Engineer: The target is the ribonuclease VapC from an Actinomycetes bacterium, possibly just one domain of it, and the binder is an 86-residue minibinder.

Target sequence: MIVYLDTSALVKALIEEEGSEVAAVLWSEADGIYSSRLAYPEARAALAASLRGNRSNIQQHREARTELERRWMQLSIVEVSPEVAGAAGEVAEEYGLGGYDAVHLASAFASGGGDITLVTWDRDLAQAGSRAGLGVAPALHL

Starting binder: SRFIILAELLLNLIPQNGPGLDEQIAEQEKVVKVLKDTSDAGLEVTAETATEQIAKTEDIVAKIPKPSTPVLGMAEKLIERLEEVQ

A model of the two together, with the target as the first chain:
């Protein structure tokens, strides 16, 4: 099974929170794991926001940063090429997505077309992926 | 438990709002329940339970018209892990 992780799914592998057990199983069971180059700065921003908001301390932040680098090496990365950016513009308009979600949806299609499982905890992206004919996991109400 | 998560992921991939799939969804919920109850009791999945849940999972997927590649792939992973118990 081939999966595409958006940033919400990637962050579940970096810090212990609700859904981290699901992310761990997906990492161990998948035959291929894709994400966008965009997920790296998004994940770094999420970790920094957690530190600034006192949801993590400096030691937890360092550990999450190290885990990001380790997990990143395991991903097949979809670049935000002119073609992906153009497709993202089309899906943003069609599904009413924000730009970041649109890049993730377009990148999921670039990873394996309709055969990829989109893994996200973002409701708007999950709904758009489902309407676009992707398998989407987990469900919004898990 | 890996079994519970794989079973829940399969449930999530069955079209939830599509007509004609209520029975398959209900049967997959029973698979999840058996695996959760086993884990909650602190028990290992037995070869007998694994055999039963493999057969049920195969029947569920066989009754889905035109099952998607994600559905088939997730079912395969669940079945493979249950087969390791046998």
């Amino acid at each position: 099974m081939i999966v595409y992780l958006d940033t919400s799914a990637l962050v579940k592998a970096l810090i212990e929170e609700e859904g981290s057990e699901v992310a761990a199983v997906l990492w161990s069971e998948a035959d291929g794991i894709y994400s966008s180059r965009l997920a790296y700065p998004e994940a770094r921003a999420a970790l920094a926001a957690s530190l600034r908001g006192n949801r993590s301390n400096i030691q937890q932040h360092r550990e999450a940063r190290t885990e990001l680098e380790r997990r990143w090496m395991q991903l097949s990365i979809v670049e935000v090429s002119p073609e992906v950016a153009g497709a993202a513009g089309e899906v943003a308009e069609e599904y009413g997505l924000g730009g970041y979600d649109a890049v993730h949806l377009a990148s999921a299609f670039a990873s394996g077309g309709g055969d990829i499982t989109l893994v996200t905890w973002d409701r708007d992206l999950a709904q758009a992926g489902s309407r676009a004919g992707l398998g989407v996991a987990p469900a919004l109400h898990l | 438990s890996r079994f519970i998560i794989l079973a829940e992921l399969l449930l999530n991939l069955i079209p939830q709002n599509g007509p004609g799939l209520d029975e398959q969804i209900a049967e997959q919920e029973k698979v999840v329940k058996v695996l959760k109850d086993t884990s909650d009791a602190g028990l290992e999945v037995t070869a007998e339970t694994a055999t039963e849940q493999i057969a049920k999972t195969e029947d569920i997927v066989a009754k889905i018209p035109k099952p998607s590649t994600p559905v088939l792939g997730m079912a395969e992973k669940l079945i493979e892990r249950l087969e390791e118990v046998q």

Where is the site?

Analyst: It spans a helical stretch of the target from Glu21 to Glu29, loop residues Met1 and Asp31, and the segments Asp115 to Thr117 and Gly135 to Ala139. The binder faces it with helices 1 and 4. All structures and binding effects here are computed, not measured.

Engineer: Take L6H+N12M. In helix 1, Leu6 rests against the target's Val25 and Glu29, and Asn12 against its Ala139.

Analyst: That mutant is predicted to bind far worse than the start, with no reliable placement on the target. Polar histidine may be a poor cover for Val25, though either edit could be responsible.

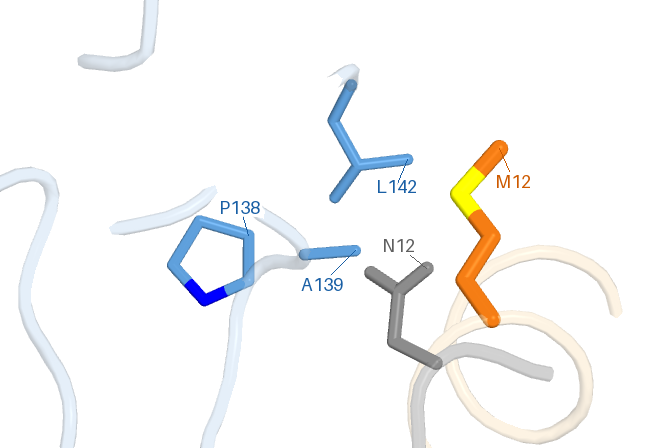
N12M overlaid on the starting pose near target Pro138, Ala139 and Leu142, with the old side chain gray, the new one orange and target residues blue. In every panel, a dashed line is a polar contact in that particular model; the text counts only contacts that most of the models share.

Engineer: What about T69R+P70L, in helix 4? Thr69 touches and hydrogen-bonds to target Asp115, while Pro70 lies against target Gly135.

Analyst: The calculation strongly disfavors it and leaves its position uncertain. Arginine could in principle pair with aspartate, but may be too long here, and losing proline's rigid ring could alter the start of the helix.

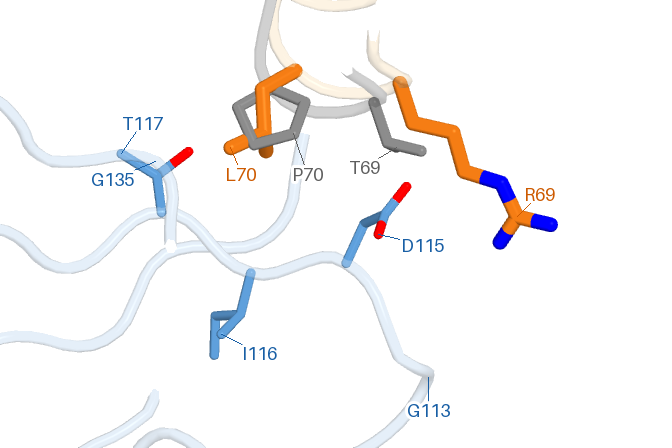
T69R+P70L near target Asp115, Thr117 and Gly135.

Engineer: And R2K+T46S? Arg2, in helix 1, forms a salt bridge with target Glu29. Thr46 is in a loop, without lasting target contact.

Analyst: The pair is expected to hurt badly, and no dependable complex emerges. Lysine keeps the charge, so perhaps arginine's broad, hydrogen-bonding tip matters, but the loop edit can't be excluded.

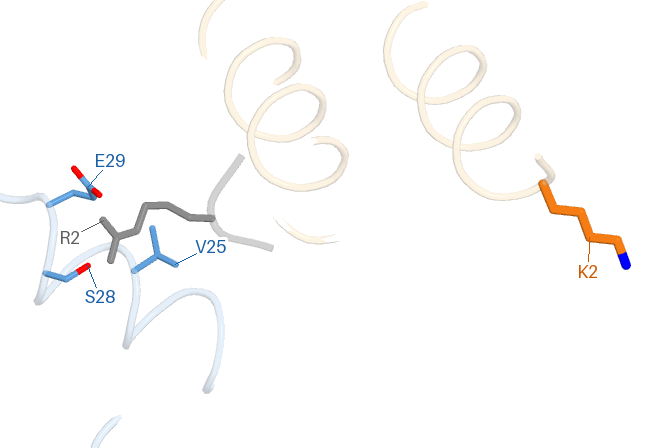
R2K overlaid on the starting pose near target Val25, Ser28 and Glu29.

Engineer: How does N12I+K77N fare? Asn12 touches target Ala139. Lys77, in helix 4, leans on the target's Met1, hydrogen-bonds to its Glu29 backbone and forms a salt bridge with its Asp31.

Analyst: It is predicted to be very damaging, with no trustworthy binding arrangement. Short, neutral asparagine cannot make that salt bridge, which is a plausible cause, though isoleucine may contribute.

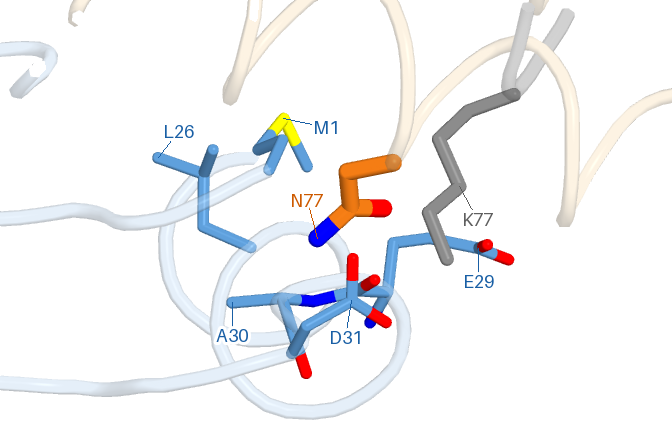
K77N overlaid on the starting pose near target Met1, Glu29 and Asp31.

Engineer: Consider S1N+K66N. Ser1, at the binder's tip, only grazes target Glu21, and Lys66 is a loop residue with no regular contact.

Analyst: This mutant is predicted to bind better and becomes the working design. Asn1 makes a backbone hydrogen bond to Glu21, Asn66 stays clear of the target, and binder Leu13 loses touch with target Val136. The new bond may secure the start of helix 1, but neither edit is tested alone.

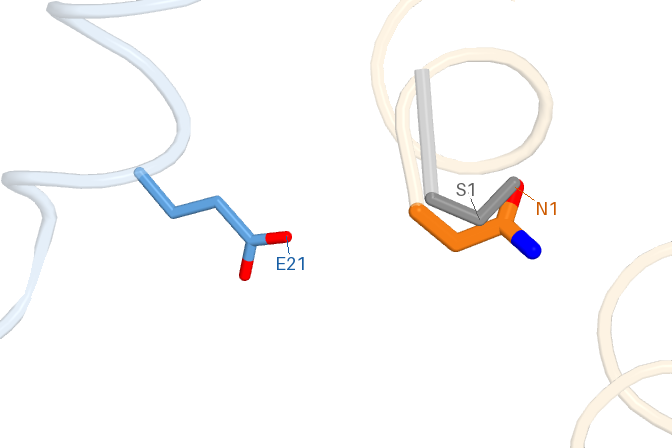
S1N beside target Glu21.

Engineer: What does L72K do? Leu72 belongs to helix 4 but has no consistent contact with the target.

Analyst: It is predicted to be tolerated, with essentially no change, so the working design keeps leucine. Lys72 doesn't engage the target either, which probably explains why the added charge matters little.

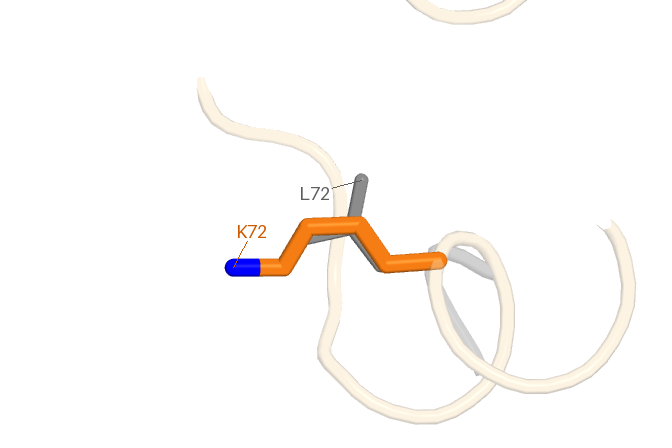
L72K, with no target residue close enough to draw.

Engineer: Then Q28M+E58K, in binder helices 2 and 3. Neither original residue is in steady contact with the target.

Analyst: The calculation favors this pair, and both edits join the working design. Neither new side chain engages the target, and binder Arg2 gives up a contact with target Val25, so the contacts don't explain the gain.

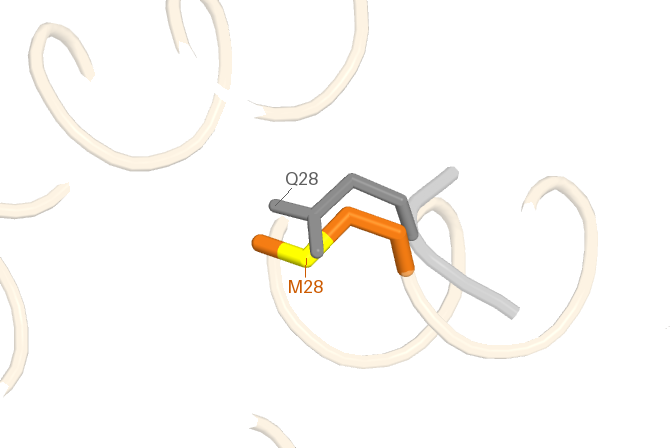
Q28M, with no target residue close enough to draw.

Engineer: How about R2Y+T69Y? Arg2 now hydrogen-bonds to target Ser28 as well as pairing with Glu29, and Thr69 sits against target Asp115.

Analyst: Together they are predicted to diminish binding. Tyr2 touches Val25 and Glu29 and hydrogen-bonds to Ser28 and Glu29, while Tyr69 still meets Asp115. Binder Leu6 loses its Glu29 contact. The ring's interactions may not make up for the missing salt bridge, although Tyr69 could share the cost.

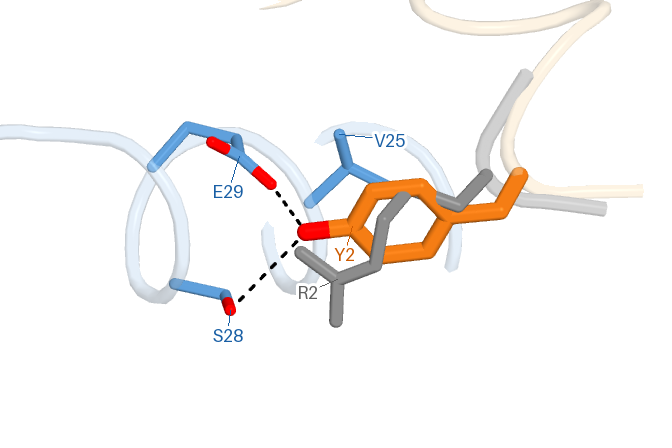
R2Y near target Val25, Ser28 and Glu29.

Engineer: What happens with N1D+L9D? Asn1 has its backbone bond to target Glu21, and Leu9, in helix 1, nestles against target Val22, Leu26 and Pro138.

Analyst: The mutant is predicted to bind much worse, and where it would sit is unclear. Burying aspartate among nonpolar side chains is usually costly, and Asp1 might also repel Glu21.

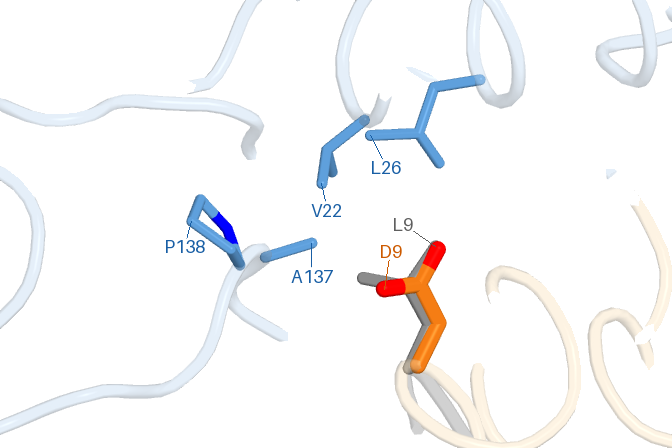
L9D overlaid on the working design's pose near target Val22, Leu26 and Pro138.

Engineer: And T46S+T69P? Thr46 is still off the interface, and Thr69 touches target Asp115.

Analyst: That is expected to hurt, so neither edit is kept. Ser46 makes no lasting contact, and Pro69 remains against Asp115. Proline cannot donate the hydrogen bond that threonine makes there in some of the models, which may matter, but the effect of Ser46 is unresolved.

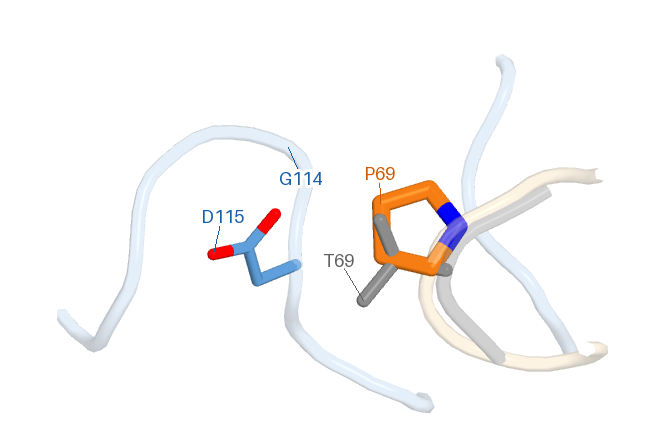
T69P near target Gly114 and Asp115.

Engineer: Take L13E+R81H. Leu13, in helix 1, lies on target Gly135. Arg81, in helix 4, presses against target Glu29 and forms a salt bridge with it.

Analyst: It is heavily disfavored by the calculation. Glu13 lies along target Ala137, Pro138 and Ala139, hydrogen-bonding to the Ala139 backbone, and binder Asn12 gains bonds to that backbone and target His141. His81 touches and hydrogen-bonds to Glu29, without the salt bridge. Meanwhile binder Ile5 leaves target Glu21 and Val22, and Leu9 leaves Pro138. The new polar contacts seem a poor trade for the lost packing and charge pairing.

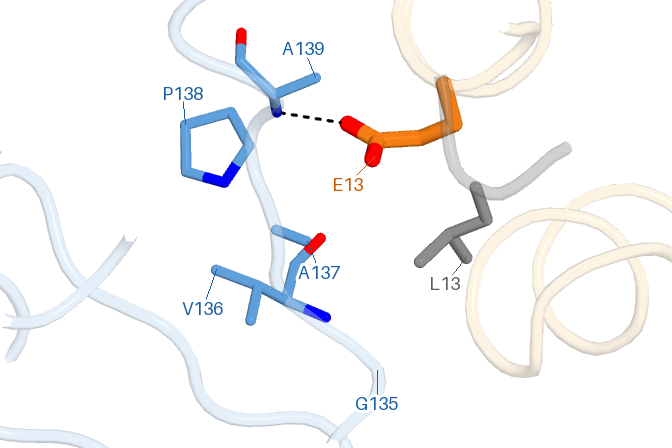
L13E beside the target segment from Gly135 to Ala139.

Engineer: What of L9F+T69V? Leu9 meets target Val22, Leu26 and Pro138, and Thr69 meets target Asp115.

Analyst: These are predicted to diminish binding sharply. Phe9 keeps leucine's partners and adds target Ala137, and Val69 still touches Asp115, so the contacts don't account for the drop. The ring may fit awkwardly, or threonine's hydroxyl may be missed.

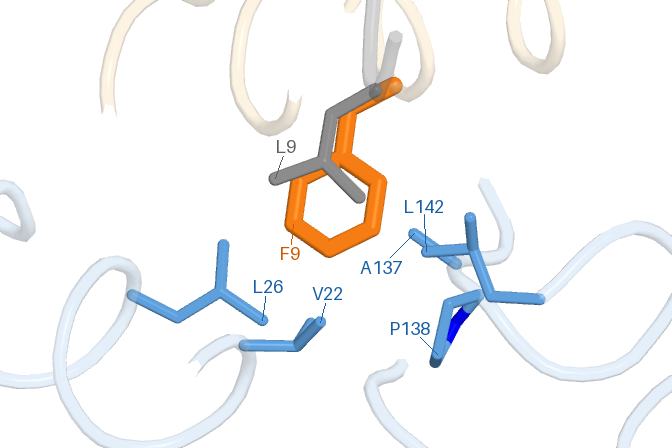
L9F near target Val22, Leu26, Ala137 and Pro138.

Engineer: And N12G? Asn12 rests against target Ala139.

Analyst: It is predicted to boost binding and enters the working design. Gly12 hardly brushes Ala139, so no added contact explains it. Removing the side chain may let helix 1 settle more comfortably beside the target loop. That would fit the results with bulkier methionine and isoleucine, although both came with other edits.

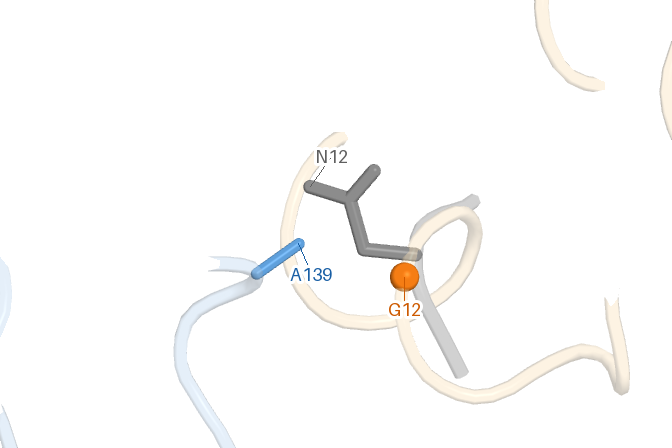
N12G beside target Ala139.

Engineer: How does L6Y+R81H do? Leu6 touches target Val25 and Glu29, and Arg81 has its salt bridge to Glu29.

Analyst: It is expected to hurt considerably, and the binder shifts on the target. Tyr6 touches Val25 and hydrogen-bonds to Glu29, but His81 disengages. Binder Leu11 picks up target Ala139 and Leu142, and Gly12 makes a backbone-to-backbone bond with target Val136. Gone are Arg2's salt bridge, Leu9's contact with Pro138 and Thr69's hydrogen bond to Asp115. With neither salt bridge holding Glu29, the binder may be poorly anchored.

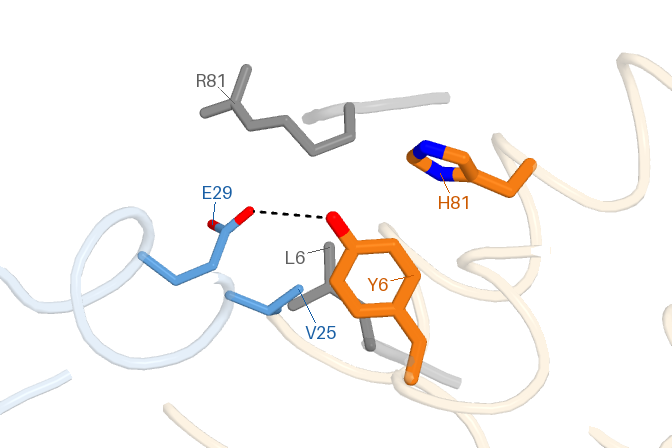
L6Y+R81H near target Val25 and Glu29.

Engineer: Consider L6M+L9Q. Leu6 covers target Val25 and Glu29, and Leu9 covers target Val22, Leu26 and Pro138.

Analyst: The prediction is for far worse binding. Met6 retains only Glu29, while Gln9 keeps Pro138 and hydrogen-bonds to the target's Ala139 backbone. Binder Lys77 also stops resting against target Met1 and Glu29. The likely cost is that these positions no longer cover the target helix's nonpolar face.

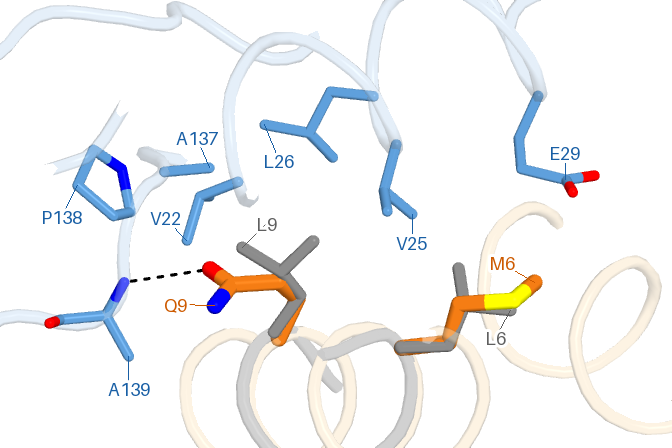
L6M+L9Q near target Val22, Val25, Leu26, Glu29, Pro138 and Ala139.

Engineer: What about R2E+G73M? Arg2 here touches target Val25, hydrogen-bonds to Ser28 and pairs with Glu29. Gly73, in helix 4, just skims target Met1.

Analyst: The pair is predicted to be severely damaging, and no convincing bound arrangement appears. Glu2 would put like charges together at Glu29, and methionine may crowd a spot where glycine leaves room.

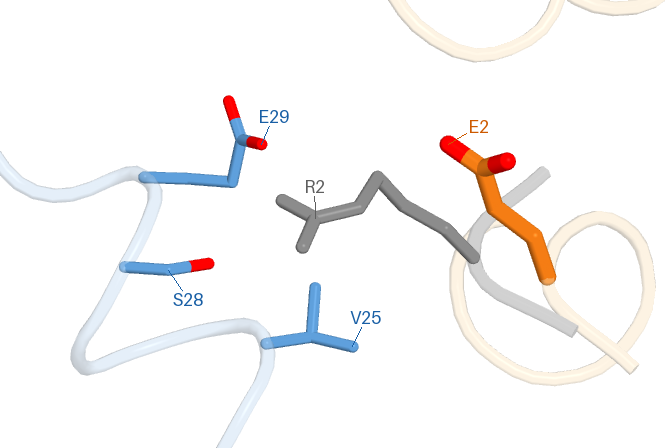
R2E overlaid on the working design's pose near target Val25, Ser28 and Glu29.

Engineer: Which design comes out best overall?

Analyst: The one carrying S1N+N12G+Q28M+E58K+K66N. It is predicted to bind far better than the start, with a confidently modelled interface.

Final binder: NRFIILAELLLGLIPQNGPGLDEQIAEMEKVVKVLKDTSDAGLEVTAETATEQIAKTKDIVAKIPNPSTPVLGMAEKLIERLEEVQ

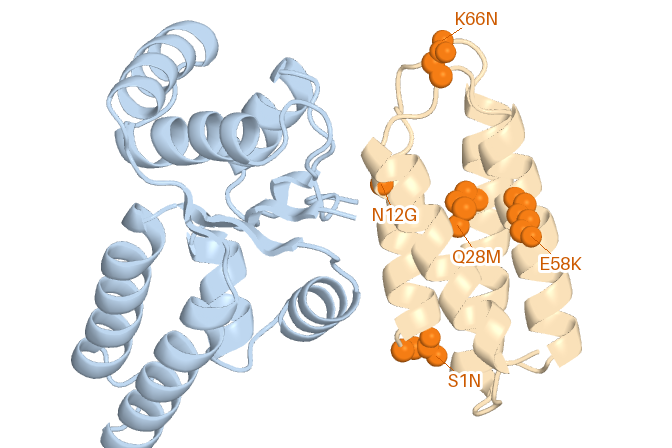
The final complex, with the target pale blue, the binder pale orange and side chains that differ from the start as orange spheres.

Engineer: So what does this target want from a binder?

Analyst: The predictions favor aliphatic side chains along helix 1: Ile5, Leu6 and Leu9 over the target's Val22, Val25, Leu26 and Pro138, with Leu13 on its Gly135. They favor positive charges around that patch, with Arg2 and Arg81 pairing with target Glu29, and Lys77 with target Asp31. In helix 4, compact Thr69 and Pro70 meet the target's Asp115, threonine offering a hydrogen bond, and Met74 rests on its Met1. Glycine is favored at binder position 12, as are the edit pairs at 1 and 66 and at 28 and 58.

The calculations argue against polar or aromatic replacements for the interface leucines, against giving up the salt bridges or Thr69, and perhaps against bulk at position 12. Those warnings come mostly from paired edits, so blame for any single residue is tentative. Extra contacts alone are no guide, since several mutants gain some and are still predicted to bind worse.